# Side-chain substitutions in a nanobody against a HigA antidote protein

The starting design is a nanobody modelled against helices and loops of a HigA-family addiction module antidote protein from Pseudomonadota.

Target sequence: MMNGNPLLAGLPPVHPGAILREDILPGVDLPKTEVARRLGVSRQTLYDLLDQKQPVTPQMALRLGRLFGNSAEFWANLQRDFDLRTLEVSMAAELAAIEPVAA

Starting nanobody: QVQLQESGGGLVQAGGSLRLSCAASGYTGKTLLAGWYRQAPGKEREFVAAILFSRFTEYADSVKGRFTISRDNAKNTVYLQMNSLKPEDTAVYYCAALINRDGKDRDYWGQGTQVTVSS

A model of the two together, with the target as the first chain:
């Protein structure tokens, strides 16, 4: 039995901004400008996140968790997974040059 | 105690349809991610479909265009509509969910429901 791994690890990495843009915000009865105000961020900050131009920082994960009622940990983990899986590809040659320490 | 209860499995002829349901109970938090996996005899459990919150969906290539995952938030239930079924879809289908409980995200699995597609 595979714990936690099969639901997330088997899927392409998902930027948290995509979840906000495509899932959360369409179900919220608020315009984006009001969402930004309630989050305590600028409209541009929110738009940059929705457009996947900026990451979910730990501070933003806390704000999102408070506003939408999911855990800050969920948002932070989505961002971490996206970053690591994206960097594994872009850094593949650099990582291959690193010799593992013998066990 | 969090429980996931699958239903809707059974025997169906090739080309037919079934709708699986997965009802979640025993918690007050939100289901963050839900999905379906299947395991045929002698094979490893494989991913079928997932839904993040209510709208962002992903499917295994083998079921795209035939299966649809959906969710009814009011009933806290996730569905898998399976159309154009093939004998190779025969498996035990498991519901799985990532659920926020007491501020922590945890994985839960159902007991499985048998789907048998006869040729």
């Amino acid at each position: 039995m595979m714990n936690g791994n099969p639901l997330l690890a088997g899927l392409p990495p998902v930027h948290p901004g995509a979840i906000l843009r495509e899932d959360i915000l369409p179900g919220v009865d608020l315009p984006k400008t009001e969402v930004a105000r309630r989050l305590g961020v600028s409209r541009q900050t929110l738009y940059d996140l929705l457009d996947q131009k900026q990451p979910v920082t730990p501070q933003m994960a806390l704000r999102l968790g408070r506003l939408f009622g999911n855990s800050a940990e969920f948002w932070a983990n989505l961002q971490r997974d996206f970053d690591l899986r994206t960097l594994e590809v872009s850094m593949a040659a650099e990582l291959a040059a690193i010799e593992p320490v013998a066990a | 105690q969090v429980q996931l209860q699958e239903s809707g499995g059974g025997l169906v002829q090739a080309g037919g349809s079934l709708r699986l349901s997965c009802a979640a109970s025993g918690y007050t938090g939100k289901t963050l991610l839900a999905g379906w996996y299947r395991q045929a005899p002698g094979k490893e459990r494989e991913f079928v479909a997932a839904i993040l919150f209510s709208r962002f969906t992903e499917y295994a290539d083998s079921v795209k265009g035939r299966f649809t995952i959906s969710r009814d938030n009011a009933k806290n239930t996730v569905y898998l509509q399976m159309n154009s079924l093939k004998p190779e879809d025969t498996a035990v289908y498991y519901c799985a969910a990532l659920i926020n409980r007491d501020g922590k995200d945890r994985d839960y699995w159902g007991q499985g429901t048998q789907v048998t597609v006869s040729s």

Numbering is sequential along each chain and follows no antibody scheme. In CDR2, binder L52, F53 and F56 gather around target I19, while binder residues 54 to 56 hydrogen-bond to target D23. Binder L32, F53, L98 and D105 meet target F74, and binder L33, Y37 and A96 meet target L7. All structures and outcomes here are computed predictions, not measurements.

Each mutant is built on, and compared with, the best design so far, called the incumbent.

## 1. D105E

D105E ranks about level with the starting design, which remains the incumbent. In CDR3, the longer acid keeps the hydrogen bond to target S71 and still touches target F74. The bond to that phenylalanine's backbone disappears at no apparent cost.

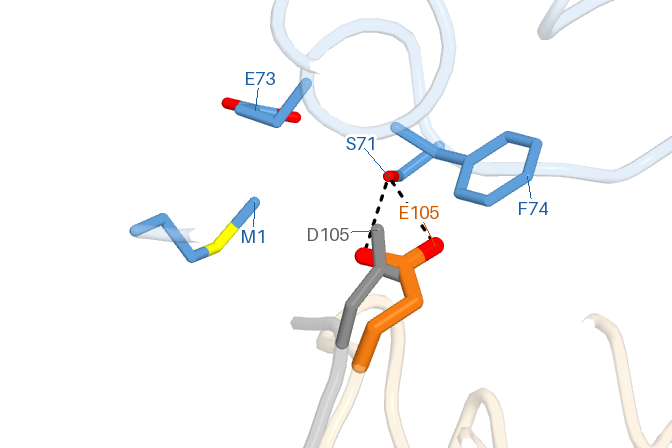
D105E near target S71, E73 and F74, with the old side chain gray, the new one orange and target residues blue. Only one of the repeated predictions is pictured each time, with dashes for its possible hydrogen bonds; a bond that most other predictions lack is treated as absent in the text.

## 2. R55K

R55K leaves predicted binding essentially unchanged and is not kept. This CDR2 arginine hydrogen-bonds to target D23, whereas lysine rests against target E22. Either positive side chain may suit this acidic patch.

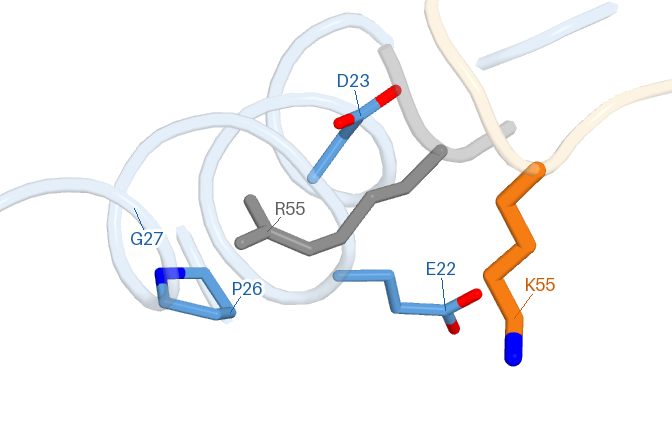
R55K beside target E22, D23, P26 and G27.

## 3. F56N and D105E

Together, F56N and D105E rank worse. No reliable binding geometry emerges, so the new contacts are unknown. Because D105E alone is neutral, suspicion falls on replacing the CDR2 ring that covers target V14 and I19 with a small polar amide.

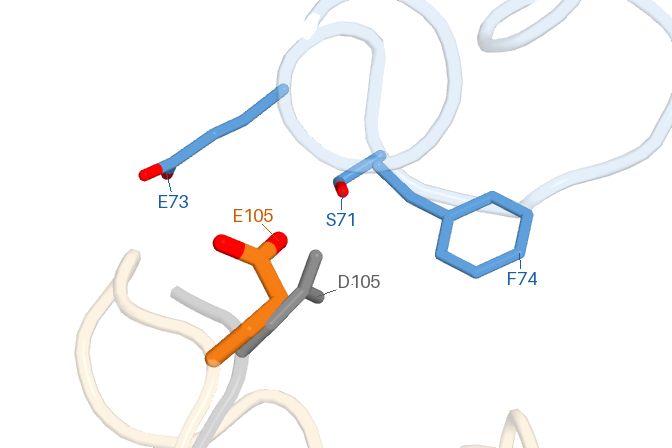
D105E, with the mutant laid onto the earlier design's pose, near target S71, E73 and F74.

## 4. L98N

With L98N the ranking hardly moves, and the incumbent stays. The CDR3 leucine lies against target F74, which asparagine only grazes. New contacts elsewhere, including a hydrogen bond from binder N100 to target S71, may compensate.

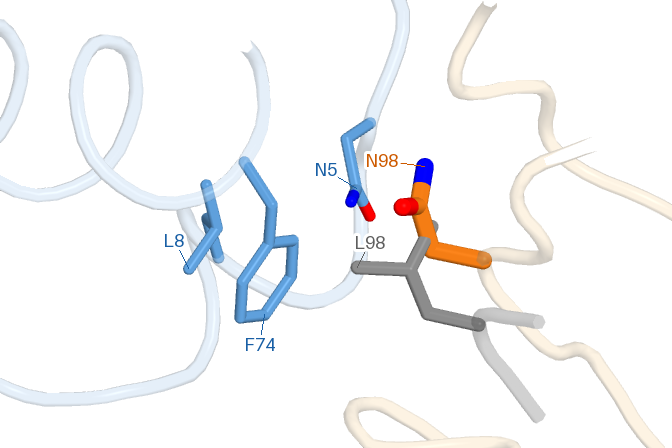
L98N among target N5, L8 and F74.

## 5. L33Y

L33Y is predicted to bind about as tightly as the incumbent and is set aside. In CDR1, leucine touches target L7 and L8, while tyrosine keeps only the former. A larger, mostly nonpolar side chain seems tolerated without adding anything.

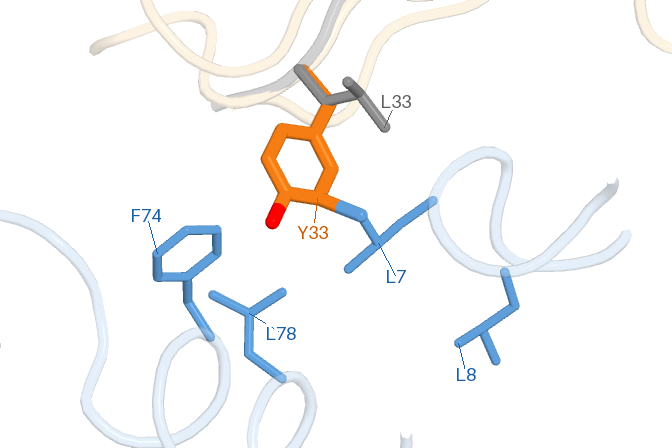
L33Y with target L7, L8, F74 and L78.

## 6. D105L

D105L is predicted to destabilize the complex. The mutant cannot be placed with confidence, and leucine's side chain cannot reproduce aspartate's hydrogen bonds to target S71 and the F74 backbone. Since glutamate is tolerated, this position probably prefers polarity.

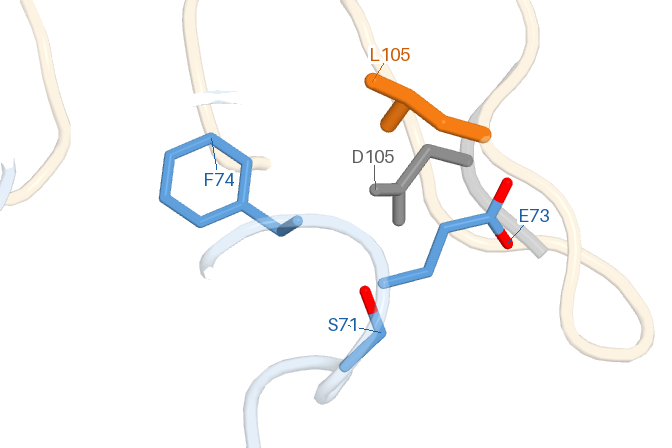
D105L, superimposed on the earlier design's pose, beside target S71, E73 and F74.

## 7. F53N and D107N

The mutant carrying F53N and D107N ranks worse, and its placement is uncertain. In the incumbent, binder F53 nestles among target I19, D23, I24 and F74, while D107 in CDR3 only brushes target G4 and N5. Losing the ring is the likelier cause, though neither substitution is tested alone.

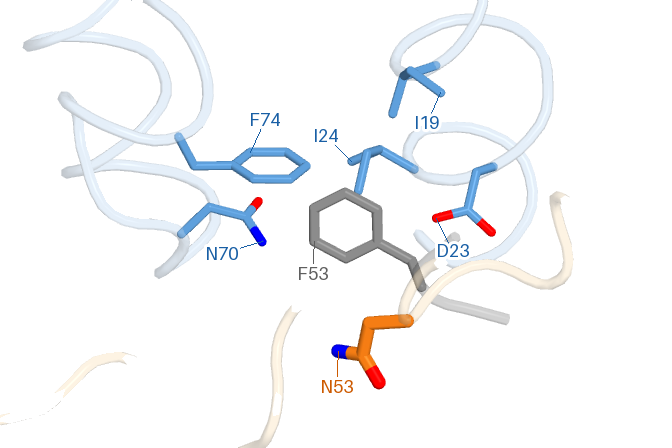
F53N amid target I19, D23, I24, N70 and F74.

## 8. E58M

E58M is predicted to bind more tightly and becomes the incumbent. The CDR2 glutamate lies against target L11 and P12; methionine keeps both and reaches target V14. A flexible hydrophobic chain plausibly suits this nonpolar loop better than a charge does. Elsewhere, binder F47 gains contact with target P12 and binder F53 with target W75, while binder Y37 lets go of target P6.

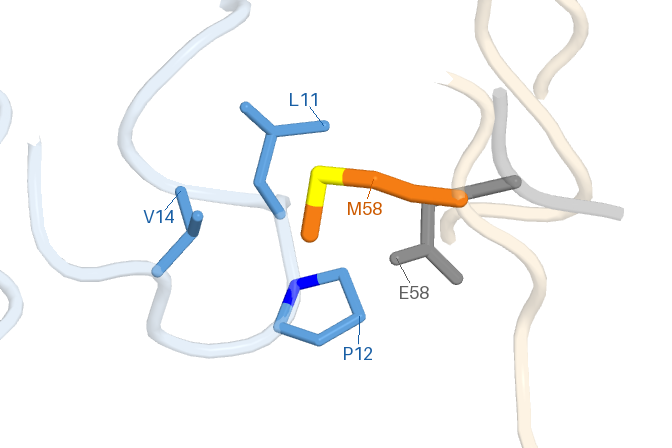
E58M against target L11, P12 and V14.

## 9. N100S

N100S makes no appreciable difference to the ranking and is not carried forward. Asparagine and serine alike only skim target S71 from CDR3, so little seems at stake.

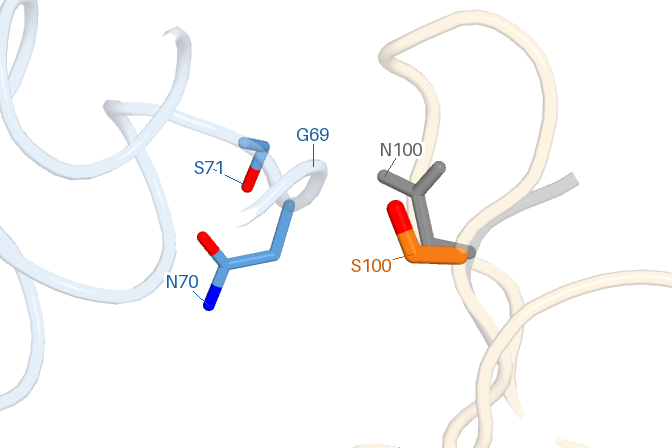
N100S near target G69, N70 and S71.

## 10. L52Q

L52Q is predicted to bind far more weakly. Leucine contacts target I19, and the mutant yields no dependable arrangement. One possible cost is burying a polar amide in hydrophobic surroundings that offer it few hydrogen-bond partners.

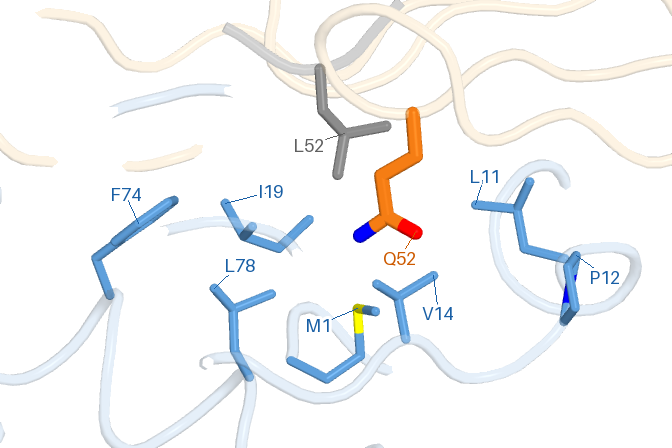
L52Q with target residues including L11, V14, I19, F74 and L78.

## 11. F56K and D107W

Combining F56K with D107W ranks far worse. In the incumbent, binder F56 spans target V14, A18, I19, E22 and D23, and binder D107 touches target L7. The mutant's contacts are unresolved. A charge on the partly hydrophobic patch, crowding by tryptophan, or both could be responsible.

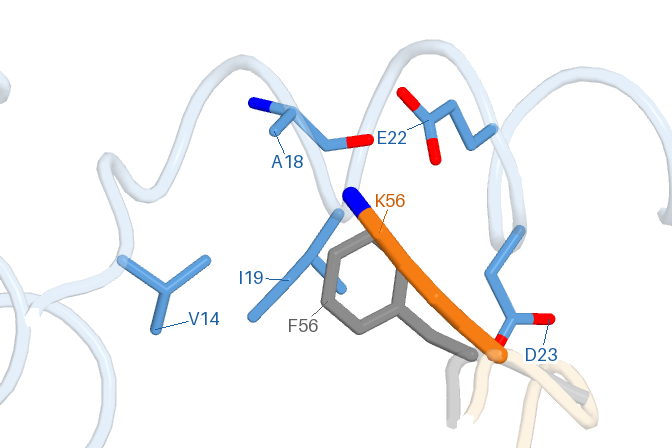
F56K, laid onto the earlier design's pose, with target V14, A18, I19, E22 and D23.

## 12. M58I

M58I ranks on a par with the incumbent, so methionine stays. Isoleucine touches the same target residues, L11, P12 and V14, suggesting that hydrophobic character matters more here than exact shape.

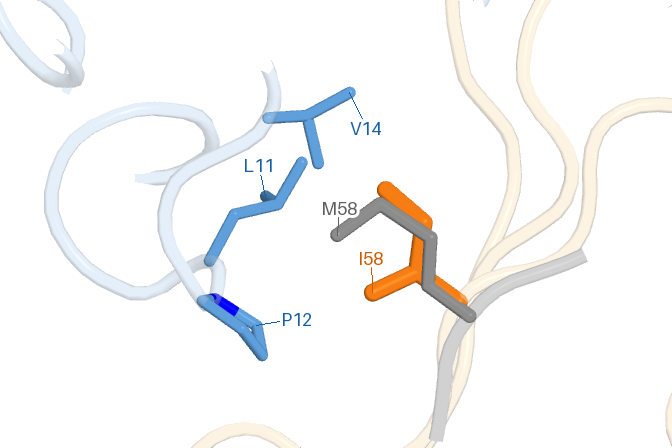
M58I beside target L11, P12 and V14.

## 13. F56V

F56V is predicted to bind more weakly. Valine retains contact with target E22 and D23, including the backbone hydrogen bond, but loses target V14, A18 and I19. Being hydrophobic is apparently not enough: the position seems to need the ring's broad surface, which asparagine and lysine also lack.

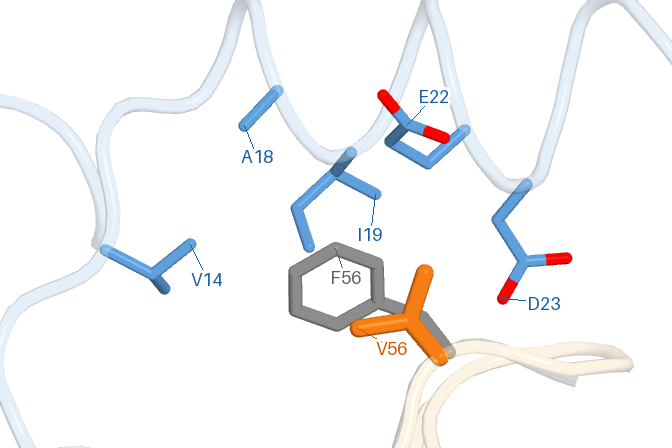
F56V facing target V14, A18, I19, E22 and D23.

## 14. L52G

Predicted binding is about the same with L52G, and the incumbent stands. Glycine gives up leucine's contact with target I19, but the loop compensates in appearance, as binder F53 gains a backbone hydrogen bond to target D23. Set beside L52Q, this suggests that having no side chain here costs less than having a polar one.

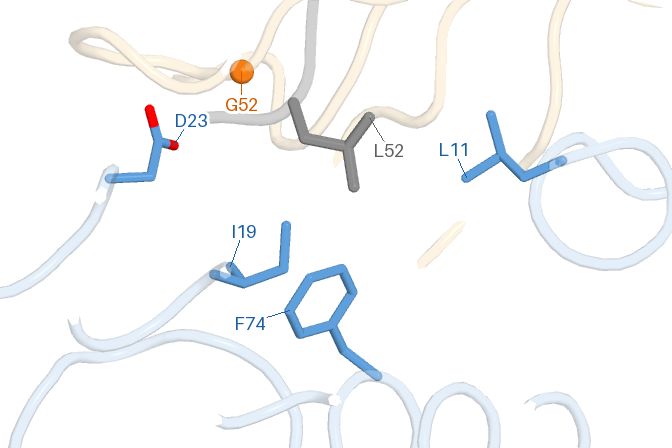
L52G near target L11, I19, D23 and F74.

## 15. A96K

A96K is predicted to destabilize the complex. The CDR3 alanine sits against target L7, whereas lysine hydrogen-bonds to the backbone of target P6 and A9. Binder Y37, in the framework, also loses its hold on target L7 and bonds to target A9 instead. The new bonds apparently do not repay the disturbed fit around the leucine.

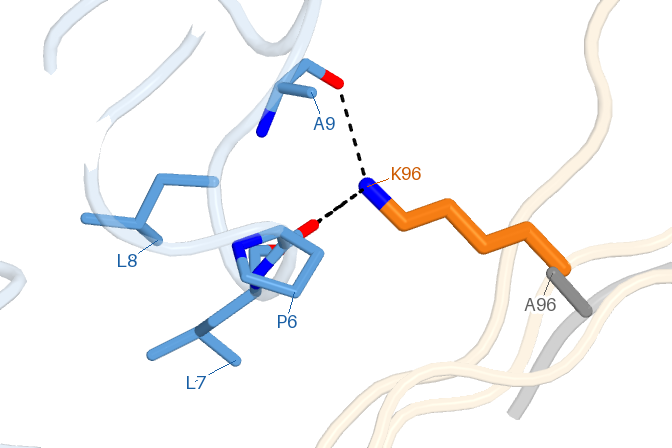
A96K alongside target P6, L7, L8 and A9.

## 16. L52F

L52F ranks better and joins E58M in the incumbent. Where leucine meets target I19, phenylalanine also reaches target L11, F74 and L78. The larger ring probably fills a hydrophobic hollow that leucine occupies only partly, which would also help explain why glycine costs so little.

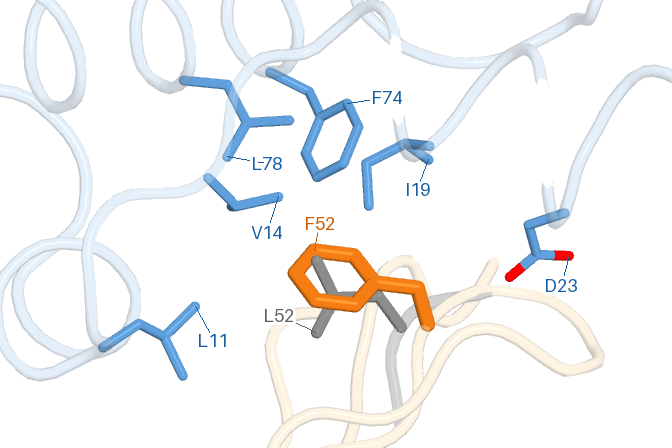
L52F among target L11, V14, I19, D23, F74 and L78.

## 17. S54A and D107S

S54A and D107S together are predicted to stabilize the complex, and both enter the incumbent. Binder A54 keeps the backbone hydrogen bond to target D23 but lacks serine's side-chain bond. Binder D107 touches target P6 and bonds to the backbone of target L7, whereas serine scarcely reaches the target.

These local losses do not explain the gain. It may come from new contacts elsewhere: binder F53 with target W75, and hydrogen bonds from binder R55 to target D23 and binder D105 to target E73. Neither substitution can be credited separately.

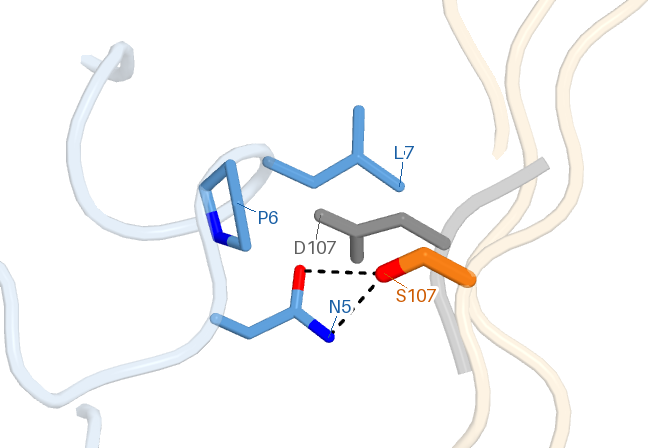
D107S near target N5, P6 and L7.

## 18. L32F

L32F ranks much like the incumbent and is not adopted. In CDR1, the ring keeps leucine's contact with target F74 and trades target S71 for G69 and N70. Binder Y37 meanwhile shifts from target L7 to A9, so gains and losses may cancel.

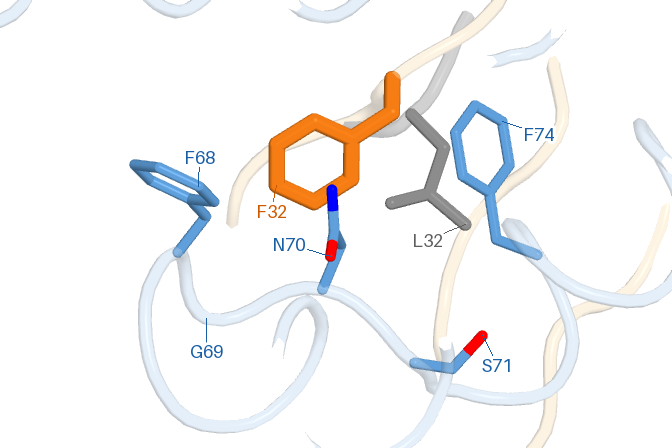
L32F beside target F68, G69, N70, S71 and F74.

## 19. L32R and L33D

With L32R and L33D, the nanobody is predicted to bind far more weakly. In the incumbent, binder L32 touches target S71 and F74, and binder L33 touches target L7; the mutant has no trustworthy docking. Each position accepts an aromatic ring, so charge against these hydrophobic surfaces is a plausible cause, though the two effects cannot be separated.

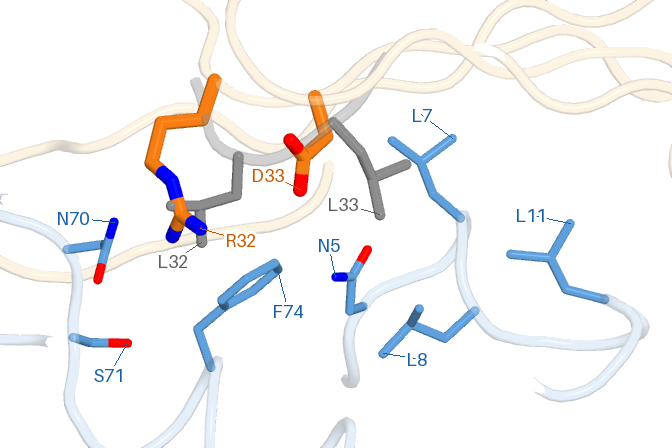
L32R and L33D with target residues including L7, L8, S71 and F74.

## What the predictions favor

The best design overall is mutant 17, carrying L52F, S54A, E58M and D107S. It ranks far better than the start, and its interface is predicted with moderate confidence.

Final nanobody: QVQLQESGGGLVQAGGSLRLSCAASGYTGKTLLAGWYRQAPGKEREFVAAIFFARFTMYADSVKGRFTISRDNAKNTVYLQMNSLKPEDTAVYYCAALINRDGKDRSYWGQGTQVTVSS

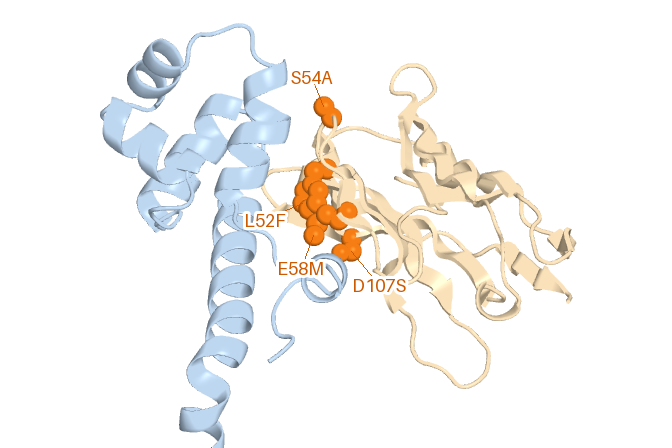
The whole final complex, with the target pale blue, the binder pale orange and the side chains that differ from the start as orange spheres.

The predictions favor a hydrophobic face centered on CDR2. Phenylalanines at binder positions 52, 53 and 56 surround target I19 and extend toward target F74 and V14, while methionine or isoleucine at binder position 58 covers the loop around target P12. The CDR2 backbone hydrogen-bonds to target D23, and either arginine or lysine serves at binder position 55.

Around this core, the models favor uncharged, largely nonpolar residues at binder positions 32 and 33, a small residue at 96 beside target L7, and an acid at 105 able to bond to target S71. Alanine at binder position 54 and serine at 107 are supported only as a pair.

The predictions argue against a polar side chain at binder position 52, a smaller one at 56, lysine at 96 and leucine at 105. Paired substitutions also caution against removing the ring at 53 or placing charges at 32 and 33.